# Shaping a minibinder for a ricin B lectin domain

This site mixes aromatic and aliphatic side chains with charged ones across a set of strands and loops. A binder has to cover the oily parts while offering new partners to any polar groups it takes away from water. The target is a ricin B lectin domain-containing protein from Pleosporales.

Target sequence: MAHHQPVAPSIVGSETWDICTPSVSSENTTKNALGIEIPQSSIPWPGRTFIIRSHKSGQVITFLDGEVVMDKPGGLGTFRWRCVEEKGWMGFKDPVSAQYLGYHEHGLLFCKAPHHRNNEYICPRMRPEGGWVLLVRHGERLRPLGVFANESENGIKQKIKMMDWSAKEIVWDFIEVQSQE

Starting minibinder, 71 residues: GDKNYEIKAAEILFKGGKYFLDVEVENYQGENADPITYKFKIPLTPEEVATKSQEELKKMAEEEFERRYLN

Co-folded model of the target and the binder:
Amino acid sequence: MAHHQPVAPSIVGSETWDICTPSVSSENTTKNALGIEIPQSSIPWPGRTFIIRSHKSGQVITFLDGEVVMDKPGGLGTFRWRCVEEKGWMGFKDPVSAQYLGYHEHGLLFCKAPHHRNNEYICPRMRPEGGWVLLVRHGERLRPLGVFANESENGIKQKIKMMDWSAKEIVWDFIEVQSQE
Amino acid sequence: GDKNYEIKAAEILFKGGKYFLDVEVENYQGENADPITYKFKIPLTPEEVATKSQEELKKMAEEEFERRYLN
């Protein structure tokens, strides 16, 4: 039986609440050559909750008005995703609706499935430069997620779609947040 | 370019509980002949699926094609 549960040292109960204010969250940032803090991606991990952000645009995967779109952080939709794992496959659950991100009609990503099965199986692939590529399972194949704009509606937010195997990859950052439950 | 073939597909396939790189190559025979198509699979470990970029997978496909069919 493997013992690999390191005992985290108790953070000192030094207990002025001023010392414990949220500046601790900056531990997940690094600095560039100019000393400016740049948030780093966390590792997607089952049981933890994440904001899933496009590195390039800063927009986040959001469930809004029954659709999955790219939107600004902190918008009206739900943008916090519980990472899960079943049968070796990761997935992302909206804790509010209890529904899972998954491939649906026309290759579009939706949040409608009440289960984590084939169409909701996602494989995050780590990049050496940092960040992740998201692959969705489609049948027996893994295909990358990409973003696109539907120009049929004015002011429309970008949608997320399963792309061809050769498509230019989108870099995703996972930003760990507190569980809502 | 300097190669007489093109990788037409190099997709990750999950079948029978195992991962493969599913490769299709067209090998060009000259302007008066149709290309020859090769299809083959390369086993992948879960770690390779989780860490290898599409460019790395395409390079694996090229190297295996050359090993199998051009030596």
């Amino acid at each position: 039986m493997a013992h690999h549960q390191p005992v985290a040292p108790s953070i000192v109960g030094s207990e002025t609440w001023d010392i414990c204010t949220p500046s601790v969250s900056s531990e997940n940032t690094t600095k560039n050559a100019l000393g400016i803090e740049i948030p780093q991606s966390s590792i997607p991990w089952p049981g933890r909750t994440f904001i899933i952000r496009s590195h390039k645009s800063g927009q986040v995967i959001t469930f809004l008005d029954g659709e999955v779109v790219m939107d600004k952080p902190g918008g009206l939709g739900t943008f916090r995703w519980r990472c899960v794992e079943e049968k070796g496959w990761m997935g992302f659950k909206d804790p509010v609706s209890a529904q899972y991100l998954g491939y649906h009609e026309h290759g579009l990503l939706f949040c409608k499935a009440p289960h984590h099965r084939n169409n909701e199986y996602i494989c995050p692939r780590m990049r050496p430069e940092g960040g992740w590529v998201l692959l969705v399972r489609h049948g027996e194949r893994l295909r990358p997620l990409g973003v696109f704009a539907n120009e049929s509606e004015n002011g429309i937010k970008q949608k997320i779609k399963m792309m061809d195997w050769s498509a230019k990859e989108i870099v995703w950052d996972f930003i760990e947040v507190q569980s809502q439950e | 370019g300097d190669k007489n073939y093109e990788i037409k597909a190099a997709e990750i396939l999950f079948k029978g509980g195992k991962y493969f790189l599913d490769v299709e190559v067209e090998n060009y025979q000259g302007e008066n002949a149709d290309p020859i198509t090769y299809k083959f699979k390369i086993p992948l470990t879960p770690e390779e699926v989780a860490t290898k970029s599409q460019e790395e997978l395409k390079k694996m496909a090229e190297e295996e094609f050359e090993r199998r069919y051009l030596n």

All structures and outcomes here come from computational predictions of the interface, not from measurements. Each trial makes replacements in the binder's parent sequence, meaning the best design so far.

## Trial 1

What does Ala10→Tyr + Ser53→Gln + Gln54→Leu do? These positions lie in the first strand, a loop and the second helix. Their contacts are unknown because the starting design cannot be placed reliably on the target.

Result: The variant is a poorer predicted binder. Its placement is also uncertain, so contacts cannot explain why.

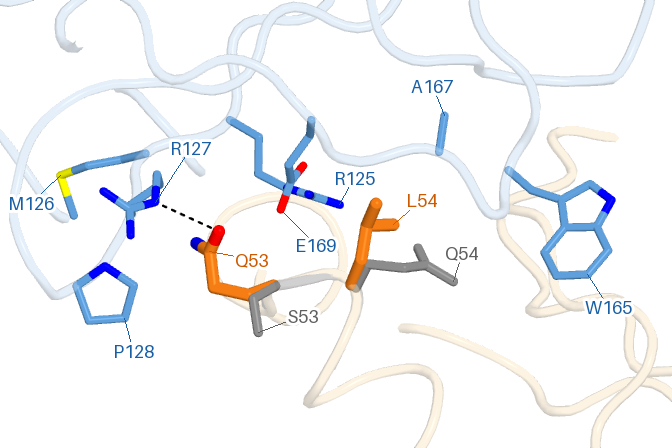
Gln54→Leu and Ser53→Gln in an overlay (old side chains gray, new ones orange), with target residues including Arg125, Trp165 and Glu169 in blue. Here and below, any dashes link polar atoms that lie close in one sampled model; a bond that most other predictions lack is treated as absent in the text.

## Trial 2

How does Leu13→Asn + Ser53→Asp fare? Neither original residue, in the first strand and a loop respectively, has a known partner.

Result: The pair is predicted to be deleterious, and no dependable binding mode emerges.

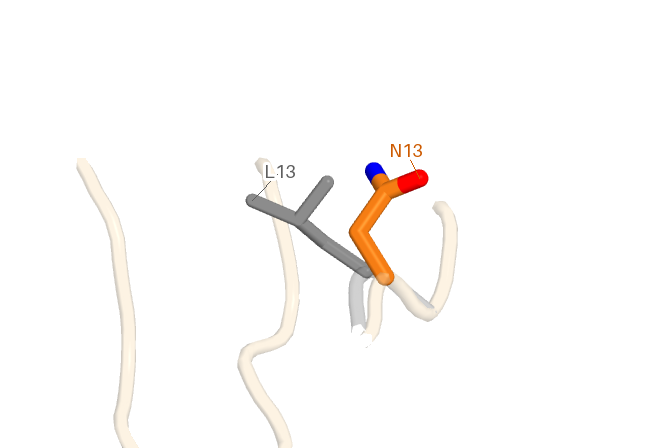
Leu13→Asn in an overlay, with no target residue near enough to draw.

## Trial 3

What follows from Ile12→Gly + Lys52→Leu? This removes a first-strand side chain and a loop charge, both without established contacts.

Result: Predicted binding weakens. Glycine may destabilize the strand, but there is no reliable complex to support that inference.

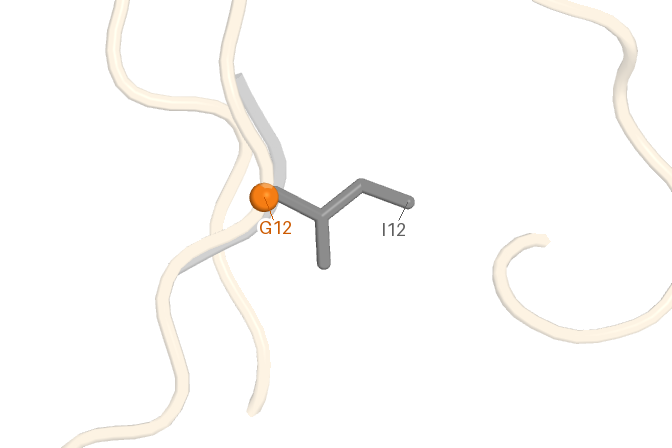
Ile12→Gly in an overlay, with no target residue within drawing distance.

## Trial 4

What happens with Leu13→Met + Ala50→Arg? The old residues, in the first strand and first helix, have no assignable contacts.

Result: The pair is predicted to be advantageous and enters the parent sequence. The binder now takes a defined position, with Met13 against target Glu140 and the Arg50 backbone hydrogen-bonded to that of target Met126. Either replacement, or both, could be responsible.

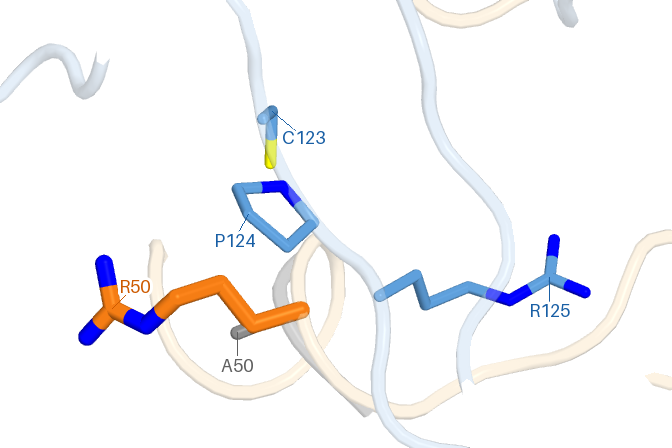
Ala50→Arg beside target Cys123, Pro124 and Arg125.

## Trial 5

What is the effect of Ala10→Gly + Glu11→Ile in the first strand? Both old residues touch target Trp165. Glu11 also lies against target Arg141 and Arg143, forming a salt bridge with the latter.

Result: The combination is predicted to be highly damaging, and the binder loses its defined position. The missing charge and a more flexible strand are both plausible causes.

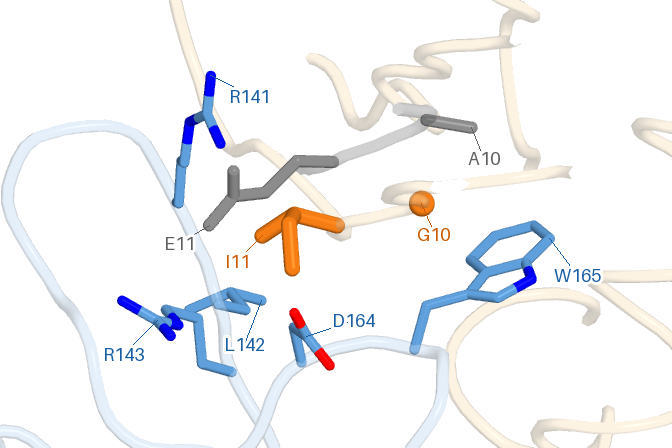
Ala10→Gly and Glu11→Ile near target Arg141, Arg143 and Trp165.

## Trial 6

How does Ala10→Ile + Ser53→Trp + Gln54→Phe compare? Ala10 rests on target Trp165, Ser53 grazes target Arg125, and Gln54 lightly meets both of these and target Glu169.

Result: This is a far poorer predicted binder, with no reliable placement. The added bulk may not fit, though no single replacement can be blamed.

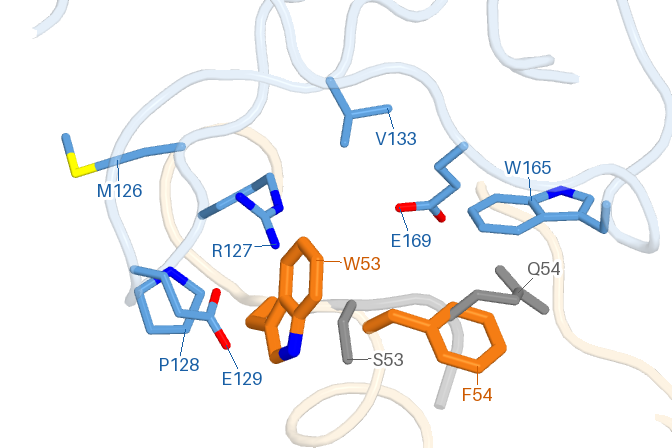
Ser53→Trp and Gln54→Phe near target Met126, Trp165 and Glu169.

## Trial 7

What about Ser53→Tyr + Gln54→Ile? Between them, the old residues make only glancing contact with target Arg125, Trp165 and Glu169.

Result: The pair is predicted to weaken binding greatly, and the complex becomes uncertain. With binder Ala10 untouched, this suggests that larger or oilier residues suit this loop–helix junction poorly.

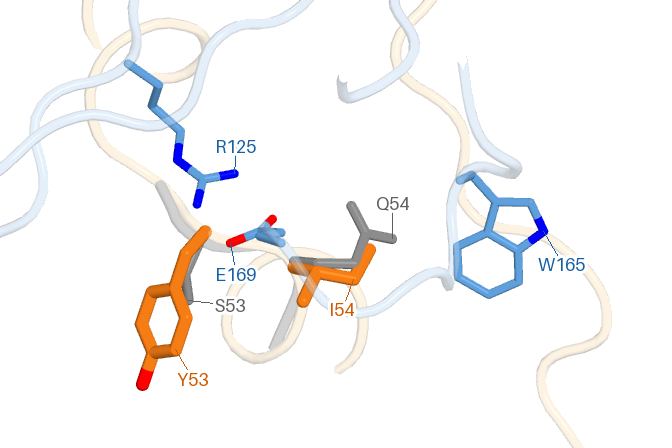
Ser53→Tyr and Gln54→Ile overlaid near target Arg125, Trp165 and Glu169.

## Trial 8

What does Glu11→Gln do alone? It keeps roughly the same shape while removing the charge that pairs with target Arg143.

Result: The replacement is predicted to be deleterious, and the binding mode is no longer clear. Glutamine cannot form a salt bridge, so the charge probably matters.

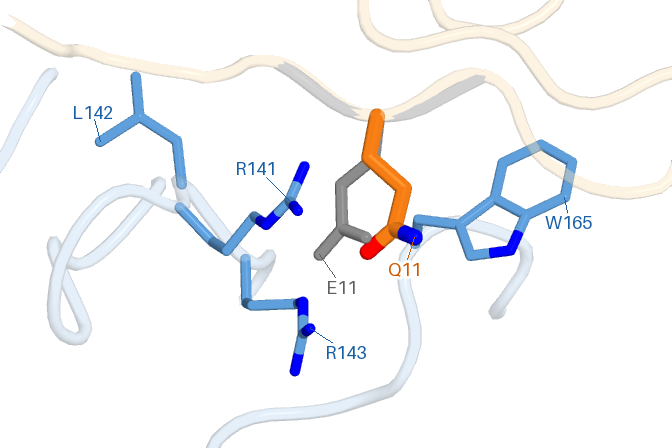
Glu11→Gln overlaid near target Arg141, Arg143 and Trp165.

## Trial 9

How does Glu11→Asp fare? It shortens the acidic side chain that reaches target Arg141, Arg143 and Trp165.

Result: Predicted binding strengthens, and Asp11 is carried forward. It keeps the Arg143 salt bridge and Arg141 contact but leaves Trp165, which binder Ile7 now meets. The shorter acid may let the strand settle more comfortably.

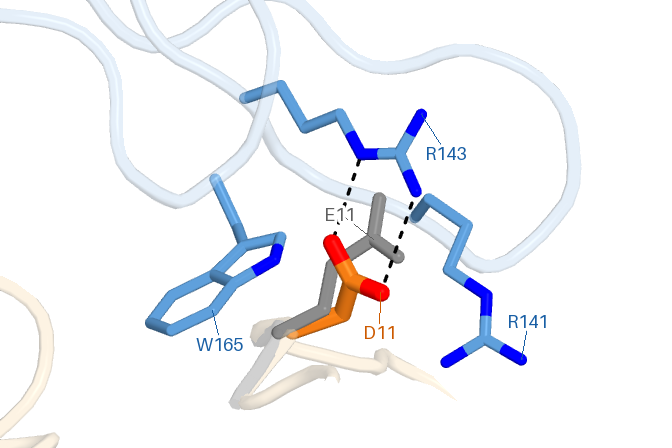
Glu11→Asp overlaid beside target Arg141, Arg143 and Trp165.

## Trial 10

What comes of Gln54→Met? In the current parent sequence, Gln54 hydrogen-bonds to the backbone of target Trp165 and Ala167. It also touches target Glu169 and bonds to it through its own backbone.

Result: The variant is a poorer predicted binder. Met54 leans on Trp165 and keeps the Glu169 contacts, while binder Lys15 gains a salt bridge with target Glu140. These apparently do not repay the loss of the amide's hydrogen bonds.

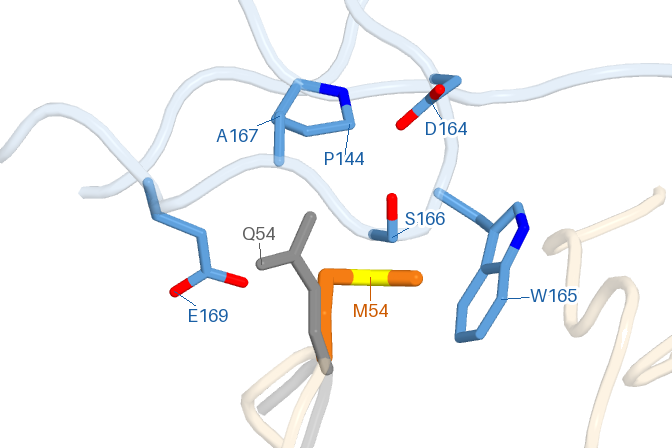
Gln54→Met near target Trp165, Ala167 and Glu169.

## Trial 11

What does Tyr19→Ala + Lys52→Asn change? Tyr19, in the second strand, sits against target Trp89 and Leu142, and the Lys52 backbone hydrogen-bonds to target Arg125.

Result: The pair is predicted to be severely damaging. Asn52 keeps the backbone bond, but Ala19 only brushes target Trp17. Although binder Phe14 gains contact with Trp17, losing the ring at position 19 is the likelier cause.

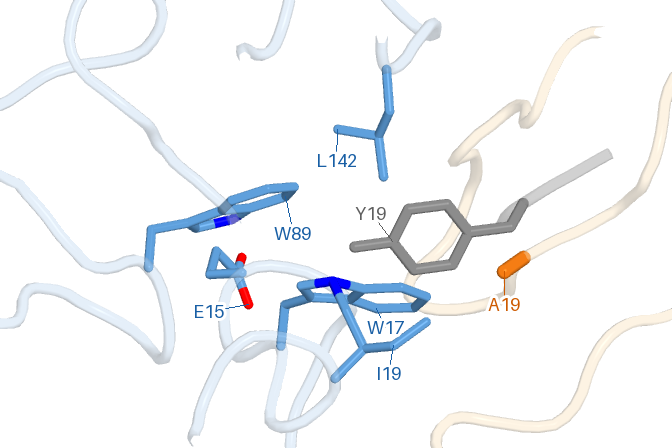
Tyr19→Ala near target Trp17, Trp89 and Leu142.

## Trial 12

How does Ile12→Thr compare? Ile12 lies against target Leu142, and their backbones are hydrogen-bonded.

Result: Threonine is predicted to be beneficial and is retained. Both contacts persist. Elsewhere, binder Lys15 gains a salt bridge with target Glu140, and binder Gln54 and the Val49 backbone bond to target Arg125. Binder Asp22 loses its salt bridge with target Arg141, and Gln54 its bond to target Ala167. The smaller, still branched side chain may allow a favorable shift across the interface.

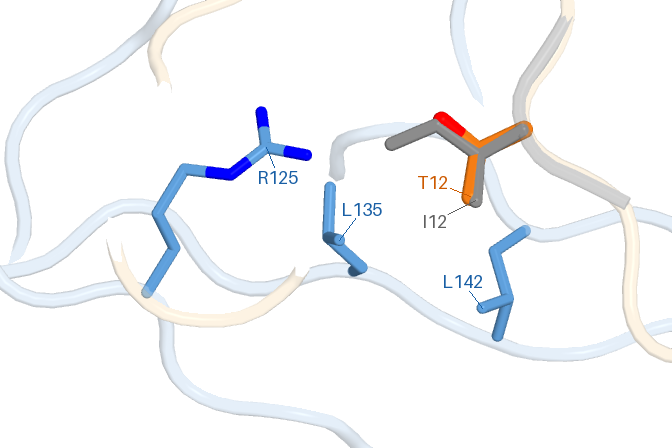
Ile12→Thr beside target Arg125, Leu135 and Leu142.

## Trial 13

What does Ala10→Tyr do by itself? The alanine rests against target Trp165.

Result: It is predicted to weaken binding sharply. Tyr10 still touches Trp165, but binder Ile7, Lys8 and Lys58 all lose contact with it, suggesting that the large ring displaces them. Binder Ala9 reaching Trp165 and Asp22 regaining target Arg141 do not compensate.

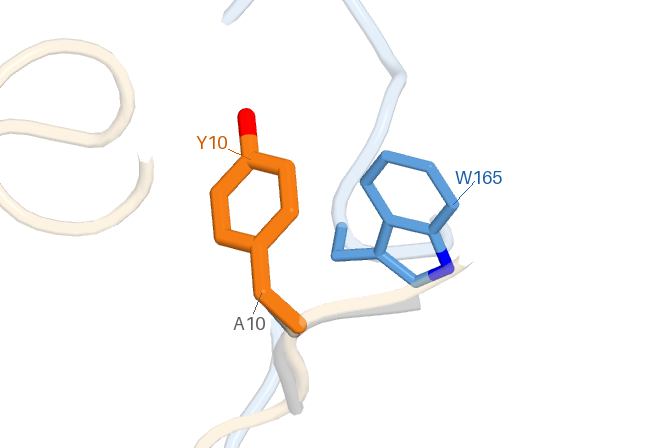
Ala10→Tyr beside target Trp165.

## Trial 14

What follows from Thr12→Phe + Thr51→Ser? Thr12 pairs with target Leu142, while Thr51, in the first helix, skims target Arg125 and Met126.

Result: The variant is a much poorer predicted binder and cannot be positioned reliably. Phenylalanine may crowd the strand pairing, although Ser51 could contribute.

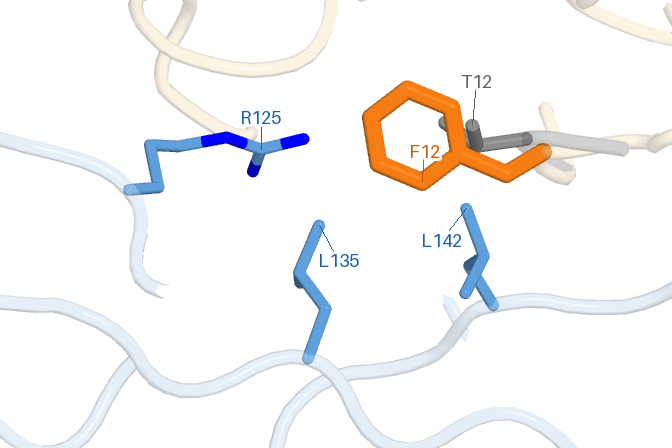
Thr12→Phe overlaid near target Arg125, Leu135 and Leu142.

## Trial 15

What is the effect of Tyr19→Phe + Asn27→Glu + Tyr38→Arg? Tyr19 contacts target Trp89 and Leu142. Asn27 and Tyr38, in the second and third strands, have no consistent target partner.

Result: The set is predicted to be advantageous and joins the parent sequence. Phe19 keeps both contacts and adds target Trp17, which binder Phe14 and Pro46 also reach. Glu27 and Arg38 still lack lasting contacts. Removing the hydroxyl may allow closer nonpolar packing, but that replacement is not tested alone.

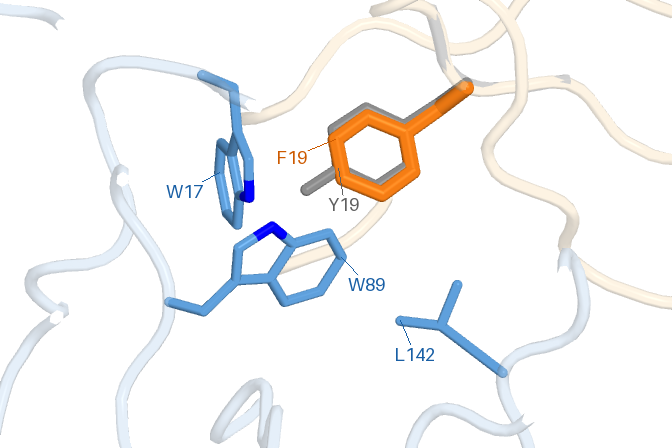
Tyr19→Phe overlaid among target Trp17, Trp89 and Leu142.

## Trial 16

How does Ala9→His + Ala10→Arg + Phe19→Met fare? Ala10 meets target Trp165, which Ala9 only grazes, and Phe19 nestles among target Trp17, Trp89 and Leu142.

Result: The set is predicted to be strongly deleterious, leaving no dependable binding mode. Crowding near Trp165, loss of the aromatic ring, or both may be responsible.

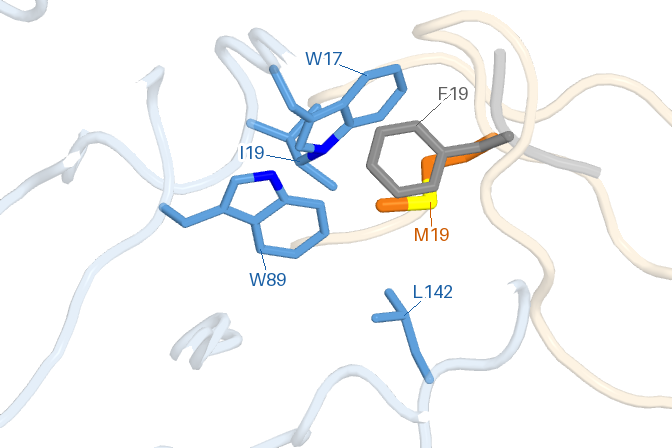
Phe19→Met near target Trp17, Ile19, Trp89 and Leu142.

## The final design

The best design comes from trial 15 and is a far better predicted binder than the start, with a confidently modelled interface. It carries Glu11→Asp + Ile12→Thr + Leu13→Met + Tyr19→Phe + Asn27→Glu + Tyr38→Arg + Ala50→Arg.

Final sequence: GDKNYEIKAADTMFKGGKFFLDVEVEEYQGENADPITRKFKIPLTPEEVRTKSQEELKKMAEEEFERRYLN

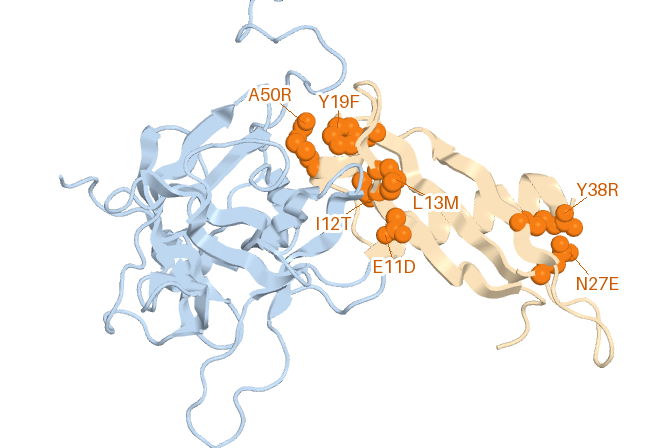
The final complex, with the target pale blue, the binder pale orange and side chains that differ from the start as orange spheres.

## What this target wants

The predictions favor a binder strand whose backbone pairs with target Leu142 and Glu140 through positions 12 and 14. Along it, they prefer a small residue at 10 beside target Trp165, a short acid at 11 for target Arg141 and Arg143, and threonine at 12. Binder Met13 and Lys15 both meet target Glu140.

Aromatic rings at binder positions 14 and 19 cover target Trp17 and Trp89. Binder Arg50 lies against target Trp17 and Ile19 and bonds through its backbone to target Met126, while the amide of binder Gln54 bonds to target Arg125 and Trp165.

The predictions disfavor bulk at binder position 10, loss of charge at 11 and a nonpolar residue at 54. On the less direct evidence of combined replacements, they also argue against a large ring at 12 and against removing the ring at 19.